The target was the RRM domain of human serine/arginine-rich splicing factor 6: YRLIVENLSSRCSWQDLKDFMRQAGEVTYADAHKERTNEGVIEFRSYSDMKRALDKLDGTEINGRNIRLIEDKP

We start from this antibody Fv, numbered sequentially along each chain: VH: QITLKESGPTLVKPTQTLTLTCTFSGFSLTKSQKSVSWIRQPPGKALEWLASIFSNDNKFYNPSLKSRLTVTKDTSKNQVVLTMTNMDPVDTATYYCARLENGAFAYWGQGTLVTVSS VL: DIQMTQSPSSLSTSVGDRVTITCRASQDINSFLAWYQQKPGKAPKLLIYDADNLRSGVASRFSGSGSGTDFTFTISSLQPEDVATYFCQQDRDDPLTFGQGTKLEIK

In silico complex, binder last:
Amino acid sequence: YRLIVENLSSRCSWQDLKDFMRQAGEVTYADAHKERTNEGVIEFRSYSDMKRALDKLDGTEINGRNIRLIEDKP
Amino acid sequence: QITLKESGPTLVKPTQTLTLTCTFSGFSLTKSQKSVSWIRQPPGKALEWLASIFSNDNKFYNPSLKSRLTVTKDTSKNQVVLTMTNMDPVDTATYYCARLENGAFAYWGQGTLVTVSS
Amino acid sequence: DIQMTQSPSSLSTSVGDRVTITCRASQDINSFLAWYQQKPGKAPKLLIYDADNLRSGVASRFSGSGSGTDFTFTISSLQPEDVATYFCQQDRDDPLTFGQGTKLEIK
């Protein structure tokens, strides 16, 4: 259950992103700036955790920039 | 209401260490993703970012000045302290503390002019 | 470091005129650009963030556009209180860098 994180500050490491997203649920994968600079990927164990992140964390600030969360559907 | 104010010496001799304090109100560095940054402006010149410190104690420094800069926070006093070593006349500038929000500095102190002179 | 170059360095125009200031980044900064107004002896005032978002409480005559390396700041109808120096700033990568400024005057 993947979200694409856009607007990610270059100051935000994958560890920072993972730690921040844990407030929504159990994080099973995180990367930052890997495929594209200022983007990241976050995966949750459950759909409900992913939906909680979309509801509660979209548009919130990490390291001085507000992020956007986009559901990564196949 | 968010406010920030710089305090410290206005005159420093070459080679001395500058210590500036930013006292802020209307937000806290104890939780959430808040920050305080230091920015200077030499008379008639462009602004230069110096350092940022975040609530989680992550610190970021301008690489050209990193060896001379230290930024710390005292969350119980709502203060951030900048230390800059080995001051030189070229470091004469107005020093601001500010808060970064959405990639931009939305809140600024009044600034304090620091003159470095024999 | 990402260099921010503003054009023009100074501008003199009349009340009611449209003002355009440009900012060029030495490399792609997405839309991670802010515009500030600074009056003599005062701290900068944030007008626009993320290239085109007007800060709450800022007059609607101010606007911004652009992405990548080329950005434009516009005052649709210059007012007497708009006399100031205007700066761009990038937040794509550390160190955060500012343009050298554009001094705006009324003739």
């Amino acid at each position: 259950y993947r979200l694409i994180v856009e607007n990610l500050s270059s100051r935000c490491s994958w560890q920072d992103l993972k730690d921040f997203m844990r407030q929504a649920g159990e994080v099973t994968y995180a990367d930052a700036h890997k495929e594209r600079t200022n983007e990241g990927v976050i995966e949750f164990r459950s759909y409900s955790d992913m939906k909680r992140a979309l509801d509660k964390l979209d548009g919130t600030e990490i390291n001085g920039r507000n992020i956007r969360l986009i559901e990564d559907k196949p | 209401q968010i406010t920030l104010k710089e305090s410290g010496p206005t005159l420093v001799k070459p080679t001395q260490t500058l210590t500036l304090t930013c006292t802020f109100s209307g937000f806290s560095l104890t939780k959430s993703q808040k920050s305080v940054s230091w920015i200077r402006q030499p008379p008639g010149k462009a602004l230069e970012w110096l350092a940022s410190i975040f609530s989680n104690d992550n610190k970021f420094y301008n690489p050209s000045l990193k060896s001379r800069l230290t930024v710390t926070k005292d969350t119980s006093k709502n203060q951030v302290v900048l230390t800059m070593t080995n001051m030189d006349p070229v470091d004469t500038a107005t020093y601001y503390c500010a808060r970064l929000e959405n990639g931009a500095f939305a809140y600024w102190g009044q600034g304090t002019l620091v003159t470095v002179s024999s | 470091d990402i260099q921010m170059t503003q054009s023009p360095s100074s501008l003199s125009t009349s009340v009611g005129d449209r003002v355009t200031i440009t900012c060029r980044a030495s490399q792609d900064i997405n839309s991670f650009l802010a515009w500030y107004q600074q009056k003599p002896g005062k701290a900068p005032k944030l007008l626009i963030y993320d290239a085109d978002n007007l800060r709450s409480g800022v007059a609607s005559r101010f606007s911004g556009s652009g992405s990548g390396t080329d950005f434009t700041f516009t005052i649709s109808s210059l007012q007497p209180e708009d006399v100031a120096t205007y700066f761009c700033q990038q937040d794509r990568d550390d160190p955060l860098t500012f343009g050298q400024g554009t001094k705006l005057e009324i003739k």

Every structure and every effect on binding here was computed, not measured.

## Mutant 1

Benchmarked against the starting design, heavy F60E ranked far lower for predicted binding. Heavy Phe60 had rested against target Arg11, and the mutant could not be placed reliably. Glutamate can pair with arginine, but the ring's broad surface probably mattered more than an opposite charge.

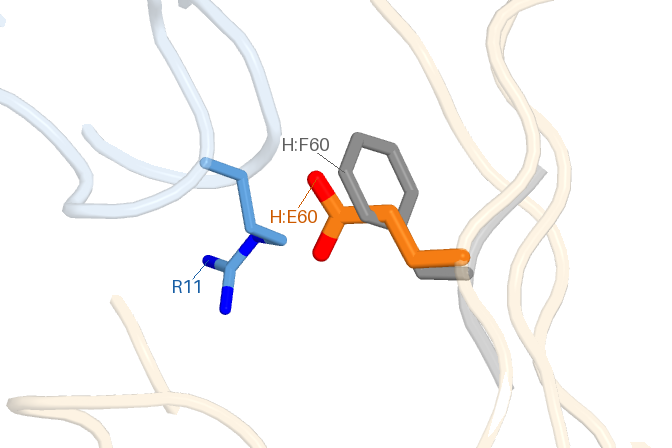
Heavy F60E beside target Arg11, with the old side chain gray, the new one orange and target residues blue. Here and below, any dashes link polar atoms that lie close in one sampled model; only those that persist from model to model count as bonds in the text.

## Mutant 2

Applied together, heavy E101H and light L96W disfavored modelled binding. Heavy Glu101 had sat near the like-charged target Glu61, while light Leu96 only grazed target Arg11. No dependable structure emerged, so we can't say whether tryptophan's bulk outweighed any relief of repulsion.

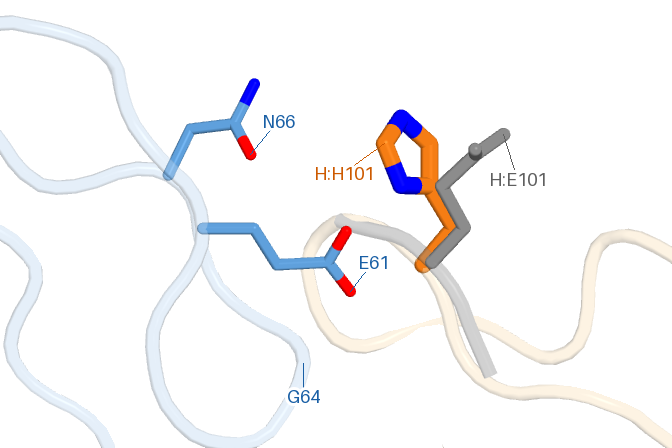
Heavy E101H with target Glu61, Gly64 and Asn66.

## Mutant 3

Next came heavy F60Y with light D94E, and the prediction was enhanced binding. Heavy Tyr60 kept a ring against target Arg11 and added hydrogen bonds to that residue's backbone and to target Asn63. Light Glu94 still lay against Arg11 but lost the aspartate's salt bridge. The new hydroxyl was a plausible source of the gain, though it was never tested alone. Both substitutions entered the working design, our best sequence so far.

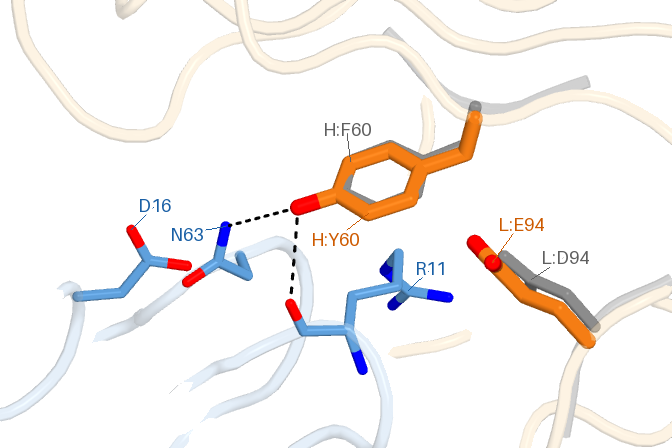
Heavy F60Y and light D94E with target Arg11, Asp16 and Asn63.

## Mutant 4

Introducing heavy Q33F, L100T and E101K sharply lowered predicted affinity, leaving no trustworthy pose. Heavy Gln33 had touched target Phe20, Glu61 and Ile62 and hydrogen-bonded to the Asn63 backbone, whereas the other two positions hardly reached the target. Phenylalanine's side chain cannot make that bond, but a disturbed heavy CDR3 loop was also possible.

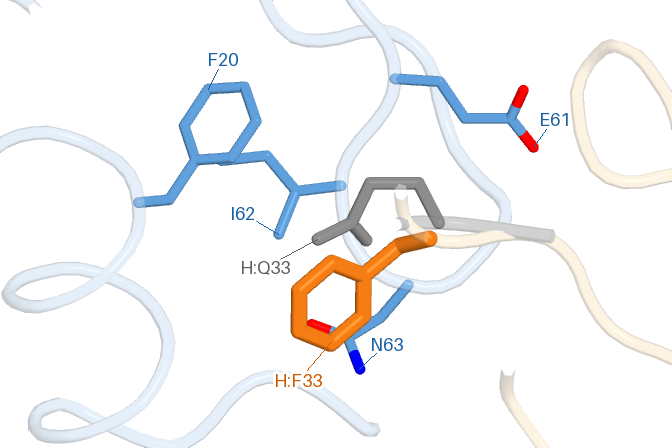
Heavy Q33F laid onto the earlier design's pose, with target Phe20, Glu61, Ile62 and Asn63.

## Mutant 5

For heavy Q33R, N58D and L100T, expected affinity fell steeply, and the complex became uncertain. Heavy Asn58 had hydrogen-bonded to target Asp16, so an aspartate there may have been repelled. Arginine might also have fitted poorly where heavy Gln33 had been.

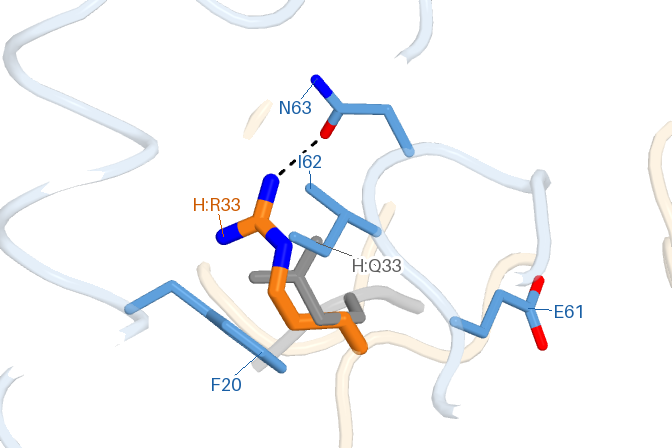
Heavy Q33R with target Phe20, Glu61, Ile62 and Asn63.

## Mutant 6

With heavy G103D, predicted binding deteriorated badly. Heavy Gly103 had made a backbone-to-backbone hydrogen bond with target Gly64, and the mutant found no clear position. Having no side chain, glycine lets backbones approach closely, and aspartate probably crowded that spot or reshaped the loop.

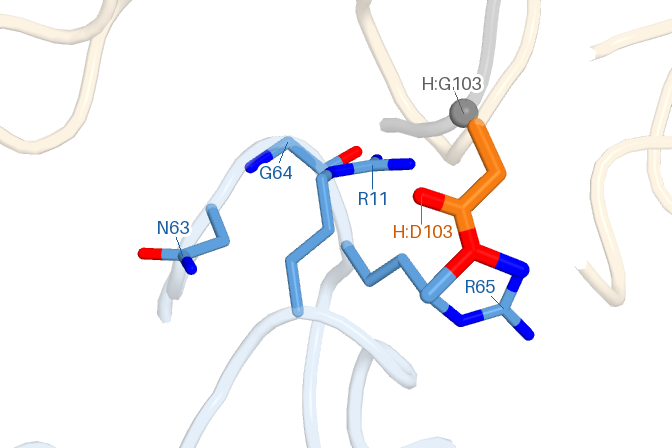
Heavy G103D with target Arg11, Asn63, Gly64 and Arg65.

## Mutant 7

Set against the working design, light F32S ranked far lower for computed binding. Light Phe32 had nestled against target Asn7, Asn38 and Arg65. The mutant gave no reliable structure, but serine was presumably too small to cover that patch.

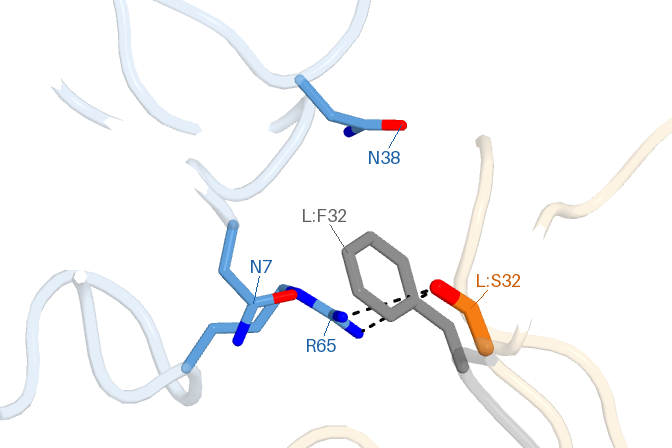
Light F32S with target Asn7, Asn38 and Arg65.

## Mutant 8

Heavy Y60Q, applied with light R92Q and E94Q, disfavored predicted binding. Heavy Gln60 and light Gln94 both stayed against target Arg11, but the tyrosine's hydrogen bonds vanished. Light Gln92 kept its backbone bond to target Ser10 and lost arginine's bond to target Asn38. Heavy Gln33 and Asn58 lost hydrogen bonds too, so a thinner polar network was the likely cost.

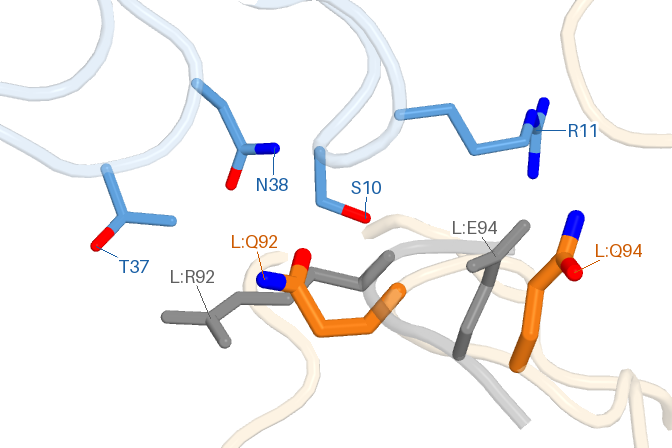
Light R92Q and E94Q with target Ser10, Arg11, Thr37 and Asn38.

## Mutant 9

For heavy Q33R with light N30D and E94D, the computed call was greatly reduced binding, with no settled pose. Light Asn30 had held no steady contact, and E94D restored the starting residue beside target Arg11. Suspicion therefore fell on the long, charged arginine replacing heavy Gln33, as in mutant 5, although neither mutant isolated it.

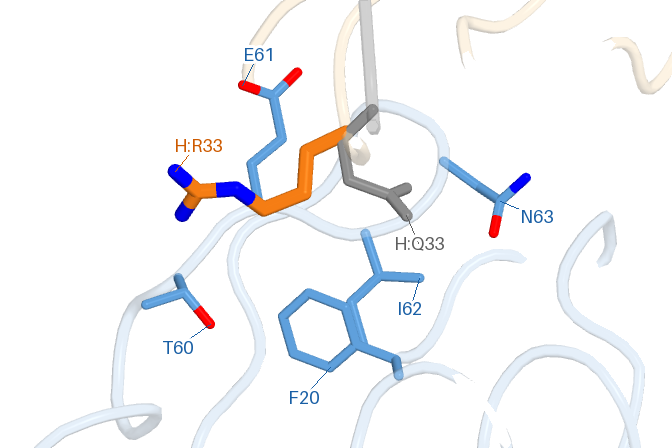
Heavy Q33R with target Phe20, Thr60, Glu61, Ile62 and Asn63.

## Mutant 10

Introducing light F32W raised predicted affinity. Tryptophan met the same target residues as phenylalanine: Asn7, Asn38 and Arg65. Amides and arginine's flat tip sit well against aromatic rings, so the larger ring probably covered them better, which would also explain serine's result. Light Trp32 joined the working design.

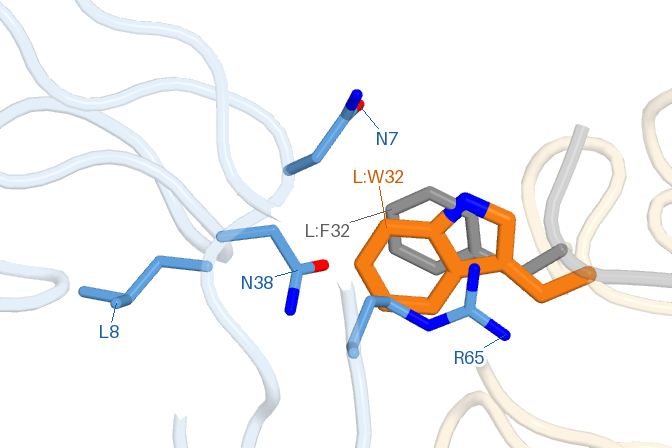
Light F32W with target Asn7, Leu8, Asn38 and Arg65.

## Mutant 11

For heavy E101L with light W32F and E94I, modelled affinity fell a long way. Light Phe32 lacked tryptophan's contact with target Asn7, light Ile94 stayed on target Arg11, and heavy Leu101 remained peripheral. Heavy CDR3 gained contacts, but heavy Gln33 lost its bond to the target backbone. Undoing the tryptophan probably contributed, and trading two acids for hydrophobic residues may have added to the loss.

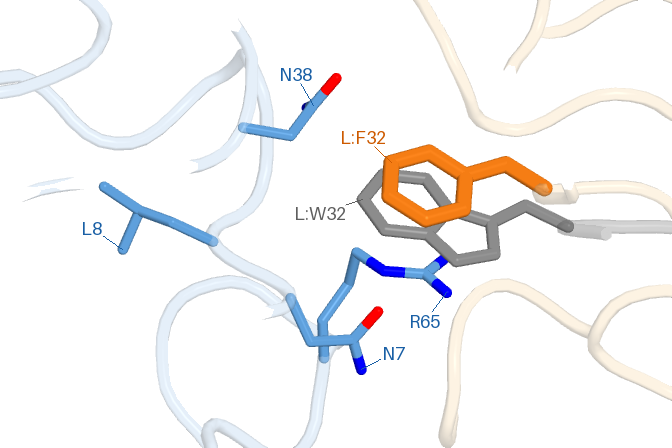
Light W32F with target Asn7, Leu8, Asn38 and Arg65.

## Mutant 12

With light P95S, predicted binding held about steady. Neither proline nor serine consistently touched the target. Nearby, light Asp93 lost its hydrogen bond to target Ser10, apparently at little cost. The working design stayed unchanged.

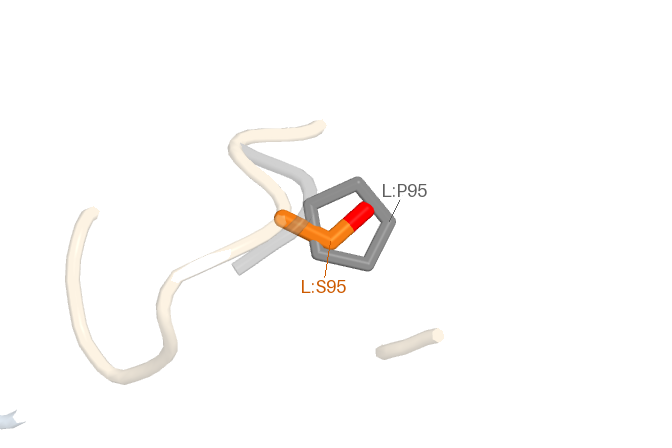
Light P95S, with no target residue close enough to draw.

## Mutant 13

Compared with the working design, heavy Q33S with light N30H and P95S ranked higher for predicted binding. Heavy Ser33 kept only target Glu61 among glutamine's partners, light His30 preserved asparagine's hydrogen bond to target Asn38, and light Ser95 made no steady contact. The backbone of heavy Asn102 gained a bond to Glu61, while heavy Tyr60 lost its bond to target Asn63, and light Asp93 its bond to target Ser10.

These contacts did not explain the gain. P95S alone had been neutral, which pointed toward the other substitutions or the combination. All three were carried forward.

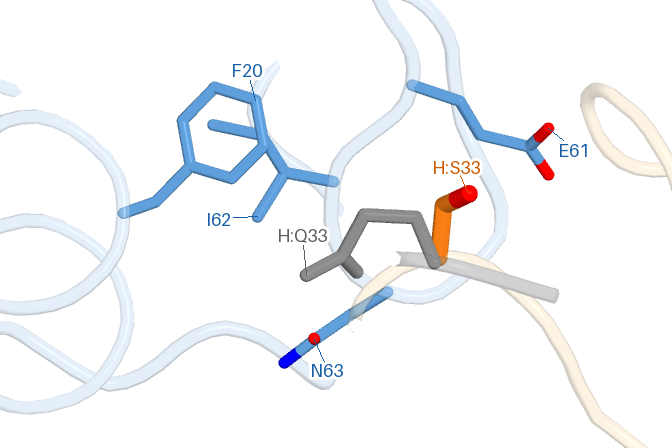
Heavy Q33S with target Phe20, Glu61, Ile62 and Asn63.

## Mutant 14

Applied to the working design, heavy S33T and G103N with light R92L strongly disfavored computed binding. Heavy Thr33 actually added contacts, reaching target Phe20 and Ile62. Heavy Asn103 kept the backbone bond to target Gly64 and also bonded to target Arg65, but light Asp91 lost its salt bridge to that arginine. Light Leu92 gave up the bond to target Asn38. Perhaps the new contacts displaced more valuable ones.

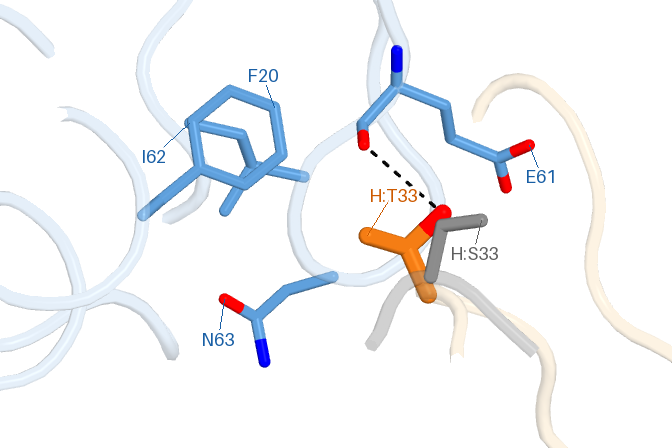
Heavy S33T with target Phe20, Glu61, Ile62 and Asn63.

## Mutant 15

Then came heavy E101Q and G103H with light W32Q, and the prediction was much weaker binding. No credible pose remained. Heavy Glu101 had only skimmed the target, so the likelier causes were added bulk beside target Gly64 and the missing ring at target Asn7, Asn38 and Arg65.

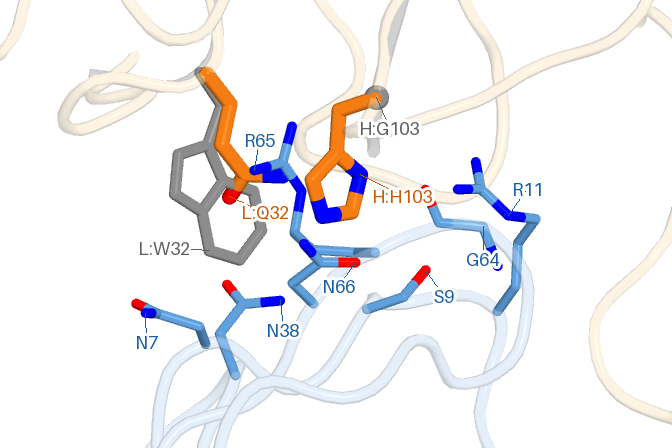
Light W32Q and heavy G103H laid onto the earlier design's pose, with target residues including Asn7, Asn38, Gly64 and Arg65.

## Mutant 16

Introducing heavy N102Y greatly lowered expected affinity. Tyrosine kept the backbone bond to target Gly64 and still leaned on target Asn66, but the hydrogen bonds to target Glu61 and the Asn66 backbone disappeared. Heavy Phe54 also lost touch with Gly64. The compact amide seemed to suit this site better than a large ring.

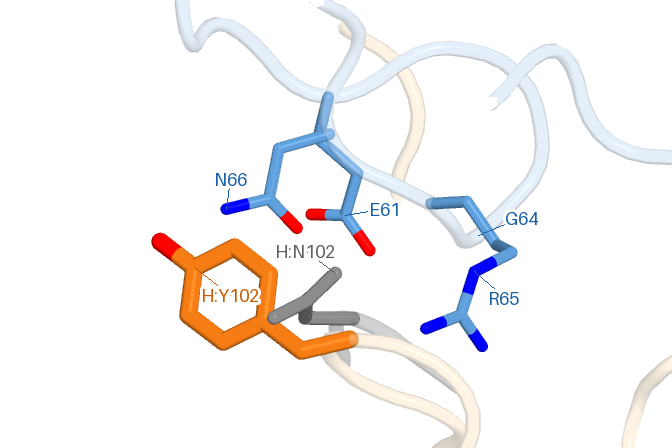
Heavy N102Y with target Glu61, Gly64, Arg65 and Asn66.

## What the predictions favored

The best design was mutant 13: VH: QITLKESGPTLVKPTQTLTLTCTFSGFSLTKSSKSVSWIRQPPGKALEWLASIFSNDNKYYNPSLKSRLTVTKDTSKNQVVLTMTNMDPVDTATYYCARLENGAFAYWGQGTLVTVSS VL: DIQMTQSPSSLSTSVGDRVTITCRASQDIHSWLAWYQQKPGKAPKLLIYDADNLRSGVASRFSGSGSGTDFTFTISSLQPEDVATYFCQQDRDESLTFGQGTKLEIK

It carried heavy Q33S and F60Y with light N30H, F32W, D94E and P95S. Its predicted binding was far better than the start's, and its modelled interface was moderately confident.

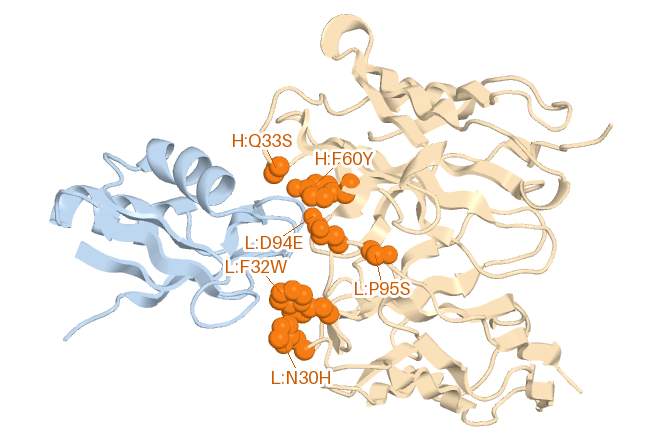
The final complex, with the target pale blue, the binder pale orange and side chains that differ from the start as orange spheres.

So what did this target want? The predictions favored aromatic rings against its arginines: tryptophan at light 32 over target Arg65, Asn7 and Asn38, and heavy Tyr60 and Phe54 against target Arg11. Light Asp50 and Asp91 supplied salt bridges to those arginines, although they, like Phe54, were never varied.

They also favored compact residues along the target's Glu61 to Asn66 stretch, above all heavy Asn102 and Gly103. With less certainty, because these changed only in combinations, they favored serine at heavy 33, an acid at light 94, heavy Asn58 facing target Asp16, and hydrogen-bonding side chains at light 30 and 92 facing target Asn38.

They argued against removing the ring at heavy 60 or light 32, putting a large ring at heavy 102, or giving heavy 103 a side chain. And they warned against chasing extra contacts at the expense of the salt bridges and hydrogen bonds already in place.